# Fitting a minibinder to an AraC/XylS-type domain

How can a small protein cover greasy side chains without stranding the charged ones beside them? That is the problem posed by this site on the HTH araC/xylS-type domain-containing protein from Aeromicrobium, where helices and loops mix both kinds.

Target sequence: MTWIGMHLSDPDLSPPAVAAATGLSLRYLHRLFAETGVTVAGYIRSERLRHIKRDLENPHLRHRTIAAIGAQWGIPDPAHLSRLFRSAFGLSPRDVRHLA

Starting binder, 94 residues: SREAPLDTLLRELEKAIEAGDRRLALSLLDIAASLVGHFGLQKERLARIFEKFRERFGLSEEEAERFFRIMEEGGEDVSEVRRKVLEEVRRARQ

Here is the predicted structure of the unmutated complex.
């Protein structure tokens, strides 16, 4: 798991924190990501949502609330999670869990 | 285009390895593994660069495990390559 992946649960994870941990300047880090078509912040959000989707699809975790899974991966506000999740996957977190 | 996005990152990583800058190369390798896993592109190129890193600097068992964990979390099955590399790393420590 990347340094970013190991820290996804920290709601304060940010592009400056990534730069500090990697020893890269923030400007250089932004430049590397710019060519990918995603920002550093967008990548962090993407990774959080990917892990949340994986957990929602896991039948062993059906006993956990959607809010608890979101908080585990650094998106503790359920309304915010729902909005980001729909934008990323076209379905609500509840829908993804139901269809799994 | 999206087919070009990783070229600069991977080129910078290769330059860092050739320059002998282990710290920069390791930081760029970590980011490259994350992005290659995320986009599912350029896996073979990254694998070749990883071998260059290992040849140039050596590789601790922890570093090898971290790299392969990143690649596997991106959805790629690298279990055979992981096993071979970790055996080589462990043998070198003995």
């Amino acid at each position: 798991m990347t340094w970013i992946g190991m820290h996804l649960s920290d709601p304060d994870l940010s592009p400056p924190a990534v730069a500090a941990a990697t020893g890269l300047s923030l400007r250089y880090l932004h430049r590397l990501f710019a060519e990918t078509g995603v920002t550093v912040a967008g990548y962090i959000r993407s990774e959080r949502l990917r892990h949340i989707k994986r957990d929602l699809e896991n039948p062993h975790l059906r006993h956990r609330t959607i809010a608890a899974i979101g908080a585990q991966w650094g998106i503790p506000d359920p309304a915010h999670l729902s909005r980001l999740f729909r934008s990323a996957f076209g379905l609500s977190p509840r829908d993804v869990r139901h269809l799994a | 285009s999206r087919e070009a996005p990783l070229d600069t990152l991977l080129r910078e990583l290769e330059k860092a390895i050739e320059a002998g800058d282990r710290r920069l190369a390791l930081s760029l390798l970590d980011i490259a593994a994350s992005l290659v896993g995320h986009f599912g592109l350029q896996k073979e190129r990254l694998a070749r660069i990883f071998e260059k890193f290992r040849e140039r600097f050596g590789l601790s068992e922890e570093e090898a495990e971290r790299f392969f964990r990143i690649m596997e979390e991106g959805g790629e099955d690298v279990s055979e390559v992981r096993r071979k590399v970790l055996e080589e790393v462990r043998r070198a420590r003995q």

All structures and binding effects here are computed, and only experiments could confirm them. Each variant is built on the best design so far, the current lead, and compared with it. Substitutions are always in the binder.

## Binder helices 1, 2 and 4

The starting design has no reliable placement on the target, and so no contacts to read. What does I70L, which moves a side-chain branch in helix 4, do? It is predicted to weaken binding. The placement stays uncertain, leaving the cause unclear.

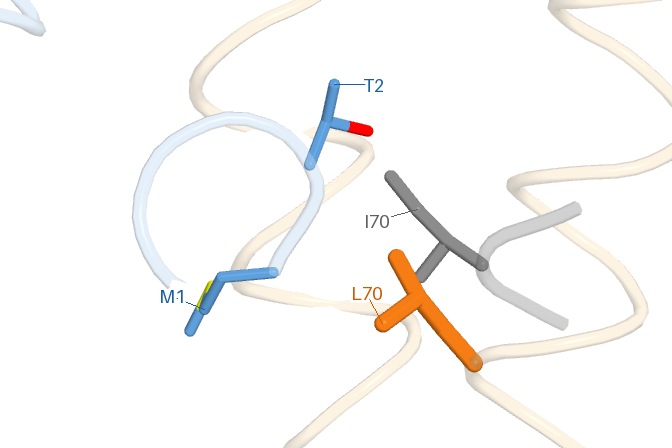
I70L near target M1 and T2, with the old side chain gray, the new one orange and target residues blue. The close-ups each come from a single predicted structure, whose polar contacts are dashed; the text follows the consensus of the predictions, so the two can differ.

What about E12Q/R69L, removing a charge from each of helices 1 and 4? This variant is expected to be a weaker binder. It also lacks a dependable position, and neither substitution can be singled out.

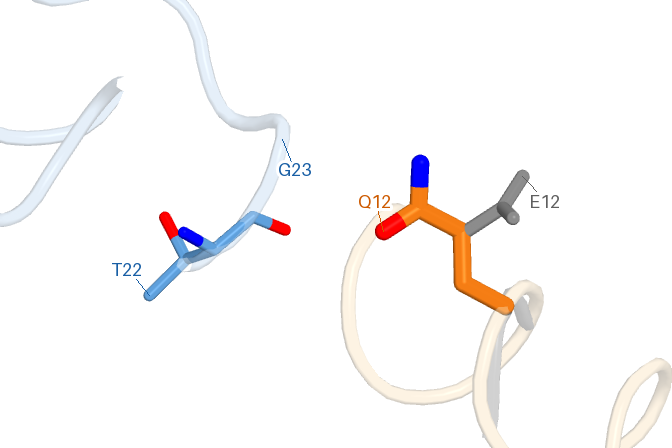
E12Q near target T22 and G23, with the old binder laid onto the new pose.

Does an acid suit helix 2, as in S34D? The result is a predicted loss, with no trustworthy contacts to explain it.

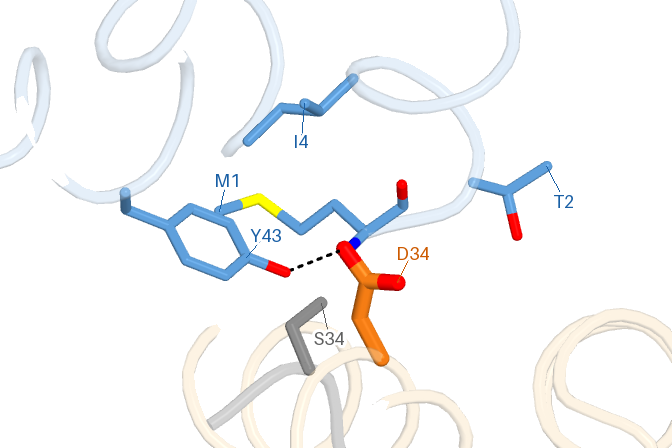
S34D near target M1, T2, I4 and Y43.

How does E73L fare, trading an acid in helix 4 for a greasy side chain? It brings a large predicted gain and becomes the current lead. The binder now has a defined placement, yet L73 makes no consistent contact with the target. The benefit may be indirect, perhaps from removing a charge or steadying the helix.

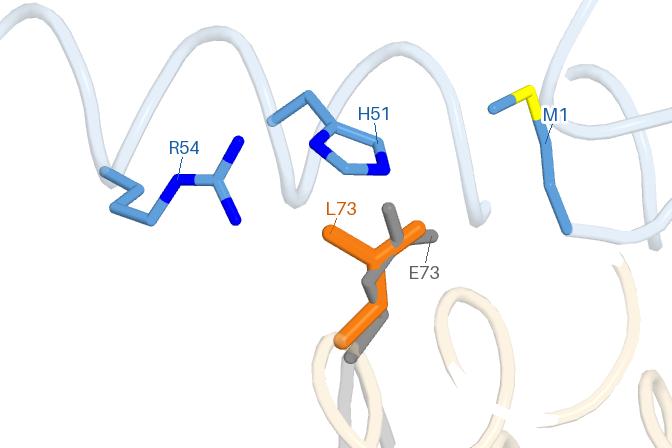
E73L near target M1, H51 and R54.

## Helices 1 and 4 and their neighbors

Binder P5, early in helix 1, only grazes target E35. What follows from P5A? A large predicted loss, and the binder no longer docks reliably. So faint a contact does not explain this.

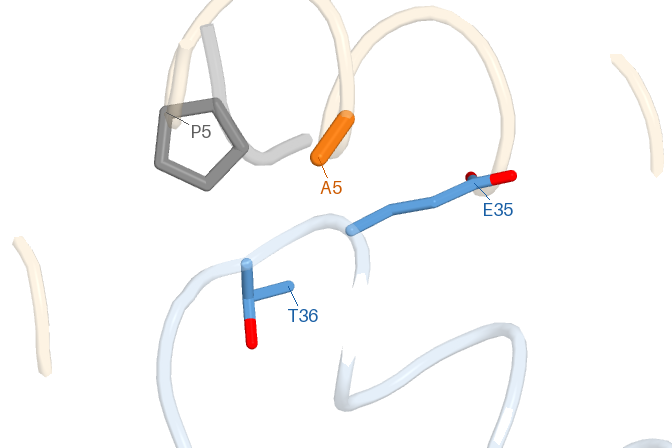
P5A near target E35 and T36.

Binder E12 hydrogen-bonds to target Y28, binder S27 rests on target T22 and bonds to its backbone, and binder R69 brushes target M1. How does E12Q/S27Y/R69F do? It is expected to be a much weaker binder. Its placement is uncertain; tyrosine may be too bulky for the serine's spot, though the other changes could contribute.

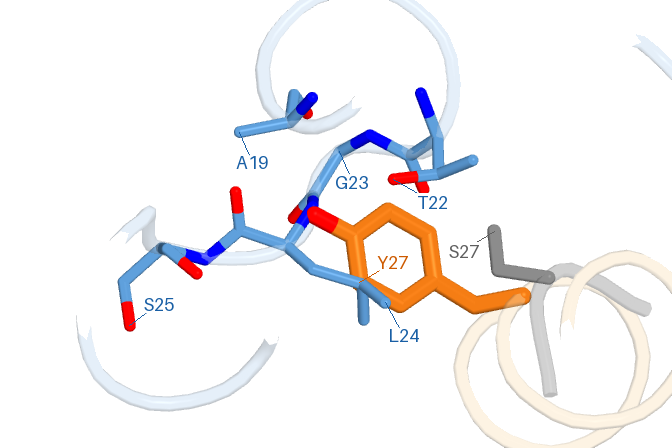
S27Y near target T22, G23 and L24, with the variant laid onto the earlier pose.

Now take P5I/R66K/V85A. Binder P5 skims target E35, binder R66 lies against target M1, and binder V85 in helix 5 has no regular partner. What happens? The set is predicted to weaken binding sharply. No clear docking remains, and the cause cannot be assigned to one change.

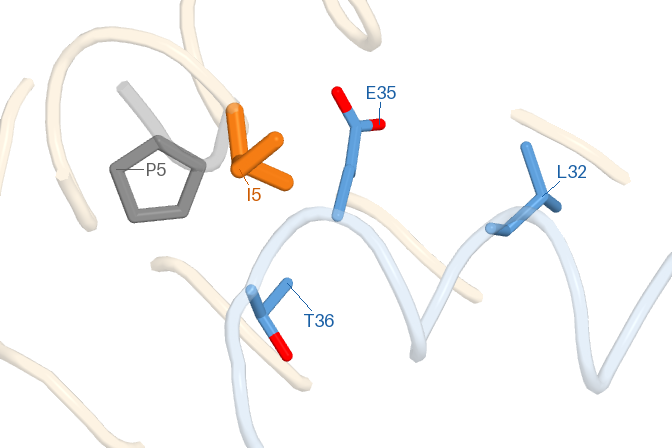
P5I near target L32, E35 and T36, with the variant laid onto the earlier pose.

In the current lead, binder I70 sits against target M1 and T2. What does I70L do in this setting? It gives a large predicted loss. The placement becomes unreliable, suggesting that side-chain shape matters in this particular background.

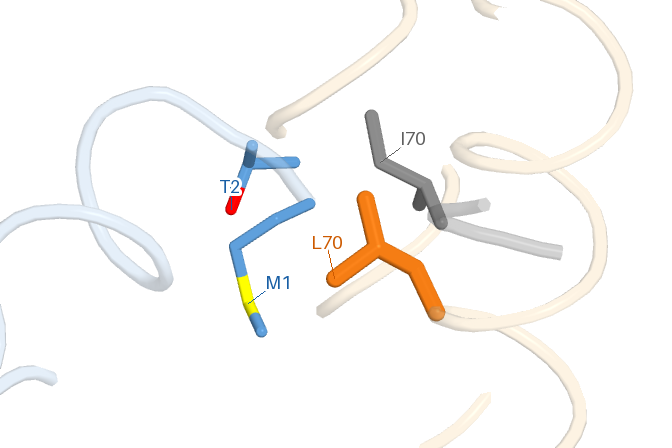
I70L near target M1 and T2.

What of A4K/E65Y/R66Y, where binder A4 just reaches target E35, binder E65 has no stable contact and binder R66 meets target M1? Predicted binding falls steeply. With no firm placement, crowding by the two tyrosines is only a guess.

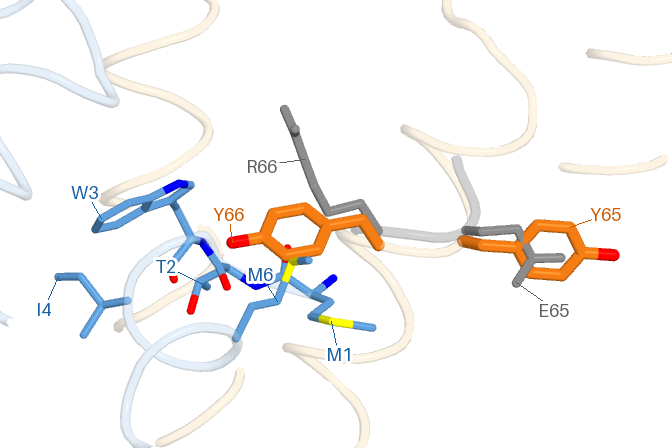
R66Y and E65Y near target M1, T2 and W3, with the variant laid onto the earlier pose.

## Helix 2 and the adjoining face of helix 1

Binder L35 nestles against target F33, T36 and Y43, while binder L24 and A33 lightly touch target L24 and T2, respectively. How does L24V/A33E/L35K fare? It is expected to bind far more weakly. The docking becomes doubtful. Placing lysine's charge against aromatic rings is a plausible cause, though it is not tested alone.

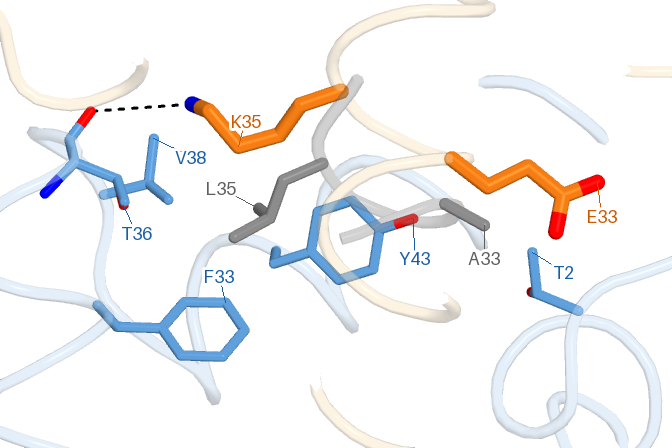
L35K and A33E near target T2, F33, T36 and Y43.

Binder H38 lies against target Y43 and E47 and hydrogen-bonds to the latter. What does H38D do? It is predicted to weaken binding greatly. The binder loses its defined position, probably because aspartate lacks the ring and faces another acid.

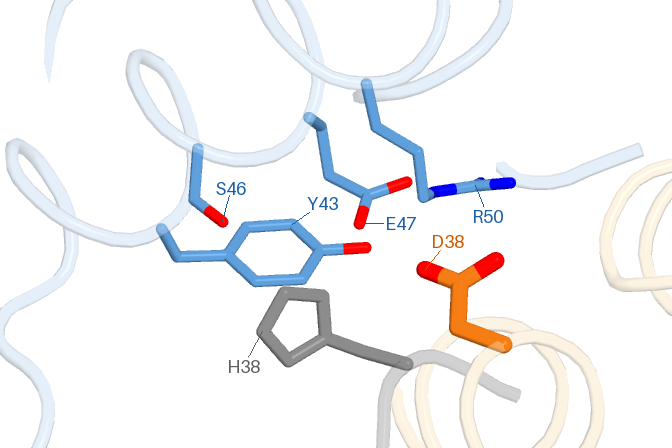
H38D near target Y43 and E47, with the variant laid onto the earlier pose.

Binder L9 covers target L32 and bonds through its backbone to target E35; binder E12 bonds to target Y28, and binder R69 grazes target M1. What comes of L9F/E12R/R69F? A large predicted loss, with no dependable placement. Reversing the charge near target R31 could cause repulsion, but the added rings may also matter.

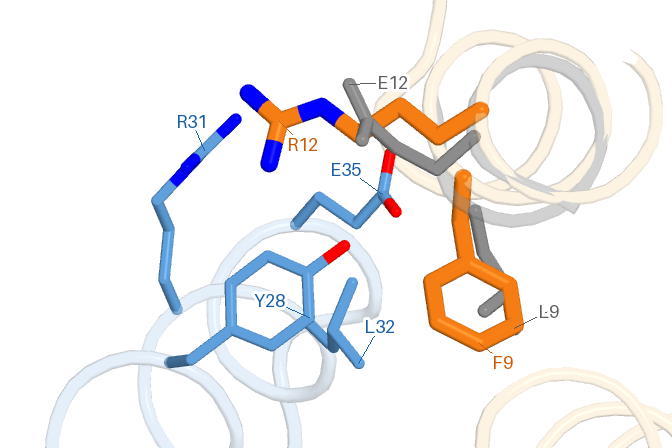
L9F and E12R near target Y28, R31, L32 and E35, with the variant laid onto the earlier pose.

Binder S27 bonds to the backbone of target T22, binder I31 presses on target F33, and binder S34 touches and bonds to target T2 and Y43. What is the effect of S27Y/I31V/S34H? The variant is expected to be a much weaker binder. Its docking is unresolved, perhaps because it enlarges two closely held serines while trimming a greasy contact.

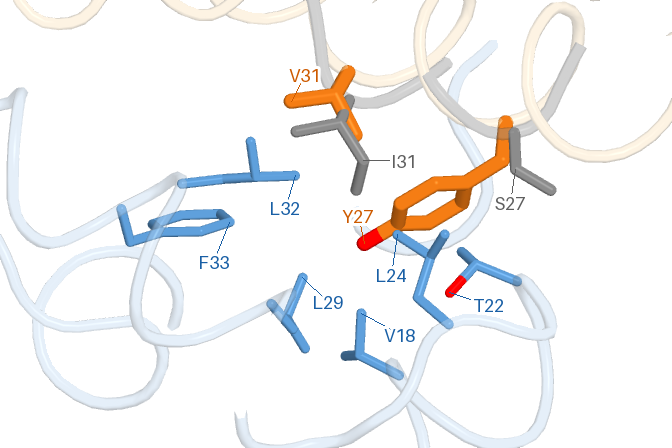
S27Y and I31V near target T22, L29, L32 and F33, with the variant laid onto the earlier pose.

What if H38R puts a positive charge where binder H38 meets target Y43 and E47? The predicted loss is large, and no convincing placement emerges. Since both charges fare badly here, histidine's compact ring and bonding geometry probably matter more than charge.

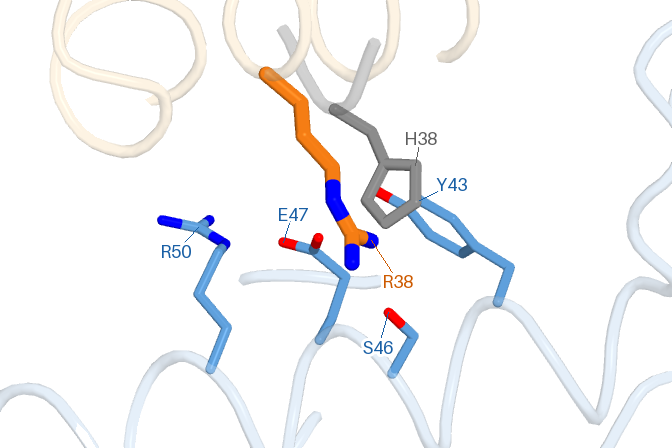
H38R near target Y43 and E47, with the variant laid onto the earlier pose.

## Around the target's loops

Binder P5 skims target E35, binder T8 hydrogen-bonds to it, and binder S34 bonds to target T2 and Y43. How does P5R/T8Y/S34Y compare? It is predicted to weaken binding, and the binder shifts. Binder R5 bonds to the backbone of target T36, binder Y8 lies on target R31 and L32, and binder Y34 touches target Y43 and bonds to target S46. Binder L28 replaces L9 against target L32, and binder S27 leaves target T22. The new contacts apparently do not repay those surrendered.

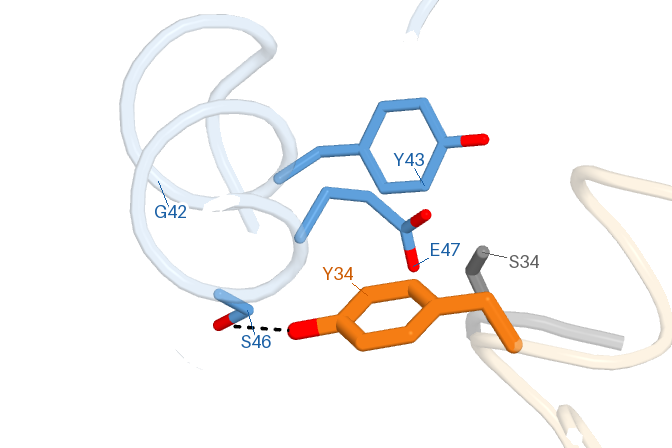
S34Y near target Y43 and S46, with the old binder laid onto the new pose.

Binder E12 hydrogen-bonds to target Y28. What does E12Q do alone? It produces a large predicted loss and an uncertain placement. Glutamine has a similar size and can still hydrogen-bond, so the negative charge probably matters, with target R31 nearby.

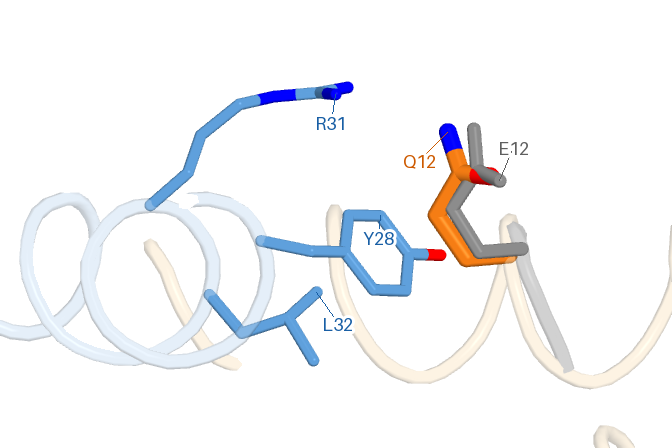
E12Q near target Y28, R31 and L32, with the variant laid onto the earlier pose.

Binder L9 rests on target L32 and makes a backbone bond to target E35, while binder R66 leans on target M1. How does L9P/R66K fare? It is predicted to strengthen binding and becomes the current lead. Binder P9 and K66 only brush target L32 and M1, respectively, but binder T8 and L28 now pack against target L32. Meanwhile, binder T8 loses its backbone bond to target E35, binder L35 leaves target Y43, and binder H38 stops packing on target E47. Better coverage of the target's leucine may outweigh these losses, though neither substitution is isolated.

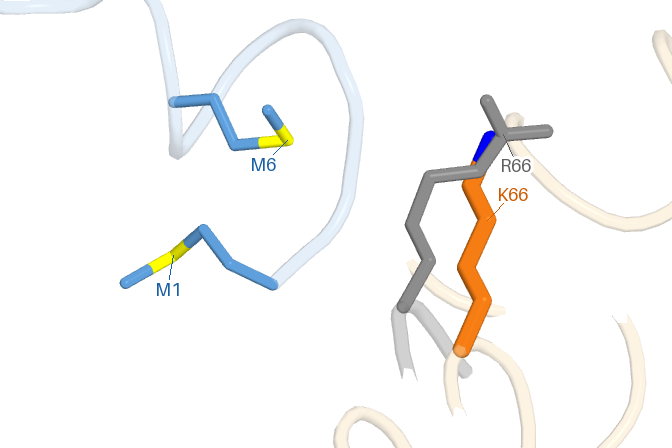
R66K near target M1 and M6.

Binder P5 grazes target E35 and T36, binder F50 in helix 3 has no lasting contact, and binder I70 touches target T2. What does P5A/F50L/I70L bring? A predicted gain, making it the current lead. Binder A5 keeps the light contacts, neither leucine holds the target steadily, and binder S34 gains packing on target Y43. The contacts say little about why. P5A and I70L each hurt alone earlier, so their effects seem to depend on the surrounding sequence.

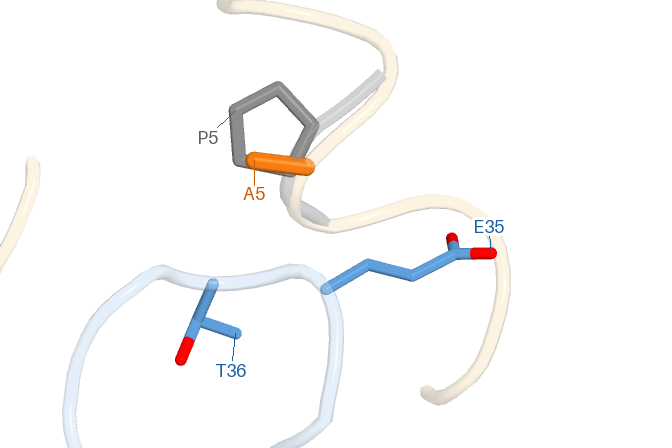
P5A near target E35 and T36.

## What the target asks of a binder

The best design carries P5A/L9P/F50L/R66K/I70L/E73L. Its interface is confidently modelled, and it is expected to be a far stronger binder than the start.

Final binder: SREAALDTPLRELEKAIEAGDRRLALSLLDIAASLVGHFGLQKERLARILEKFRERFGLSEEEAEKFFRLMELGGEDVSEVRRKVLEEVRRARQ

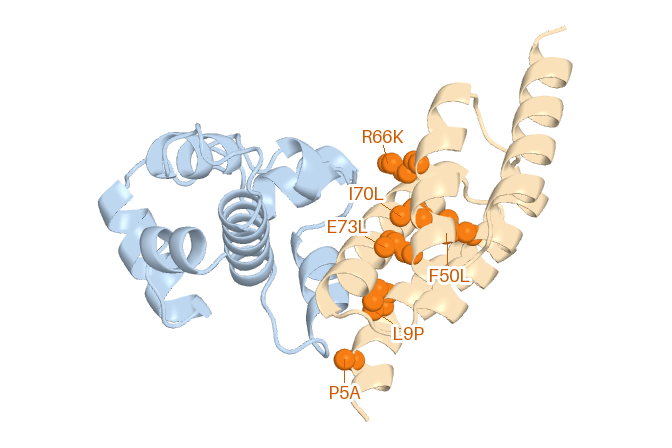
The final complex, with the target pale blue, the binder pale orange and side chains that differ from the start as orange spheres.

The predictions favor an interface carried by binder helices 1 and 2. Greasy binder residues L28, I31, L35 and F39 cover target Y28, L29, L32, F33, T36 and V38, while binder T8 and P9 add cover for target L32.

Around this patch, the predictions favor specific polar partners. Binder position 12 suits glutamate, which bonds to target Y28 and forms a salt bridge with target R31. Position 38 suits histidine, against target Y43 and E47. Small serines at binder positions 27 and 34 bond to target T22 and to target T2 and Y43, respectively, and binder D30 bonds to the backbone of target W3.

The models argue against neutralizing binder E12 or putting aspartate or arginine at position 38. Bulky replacements for the two serines and lysine at position 35 also look unfavorable, though these appear only in combinations. Positions without a steady contact deserve attention too, since leucine at binder position 73 gives the one large predicted gain among the variants.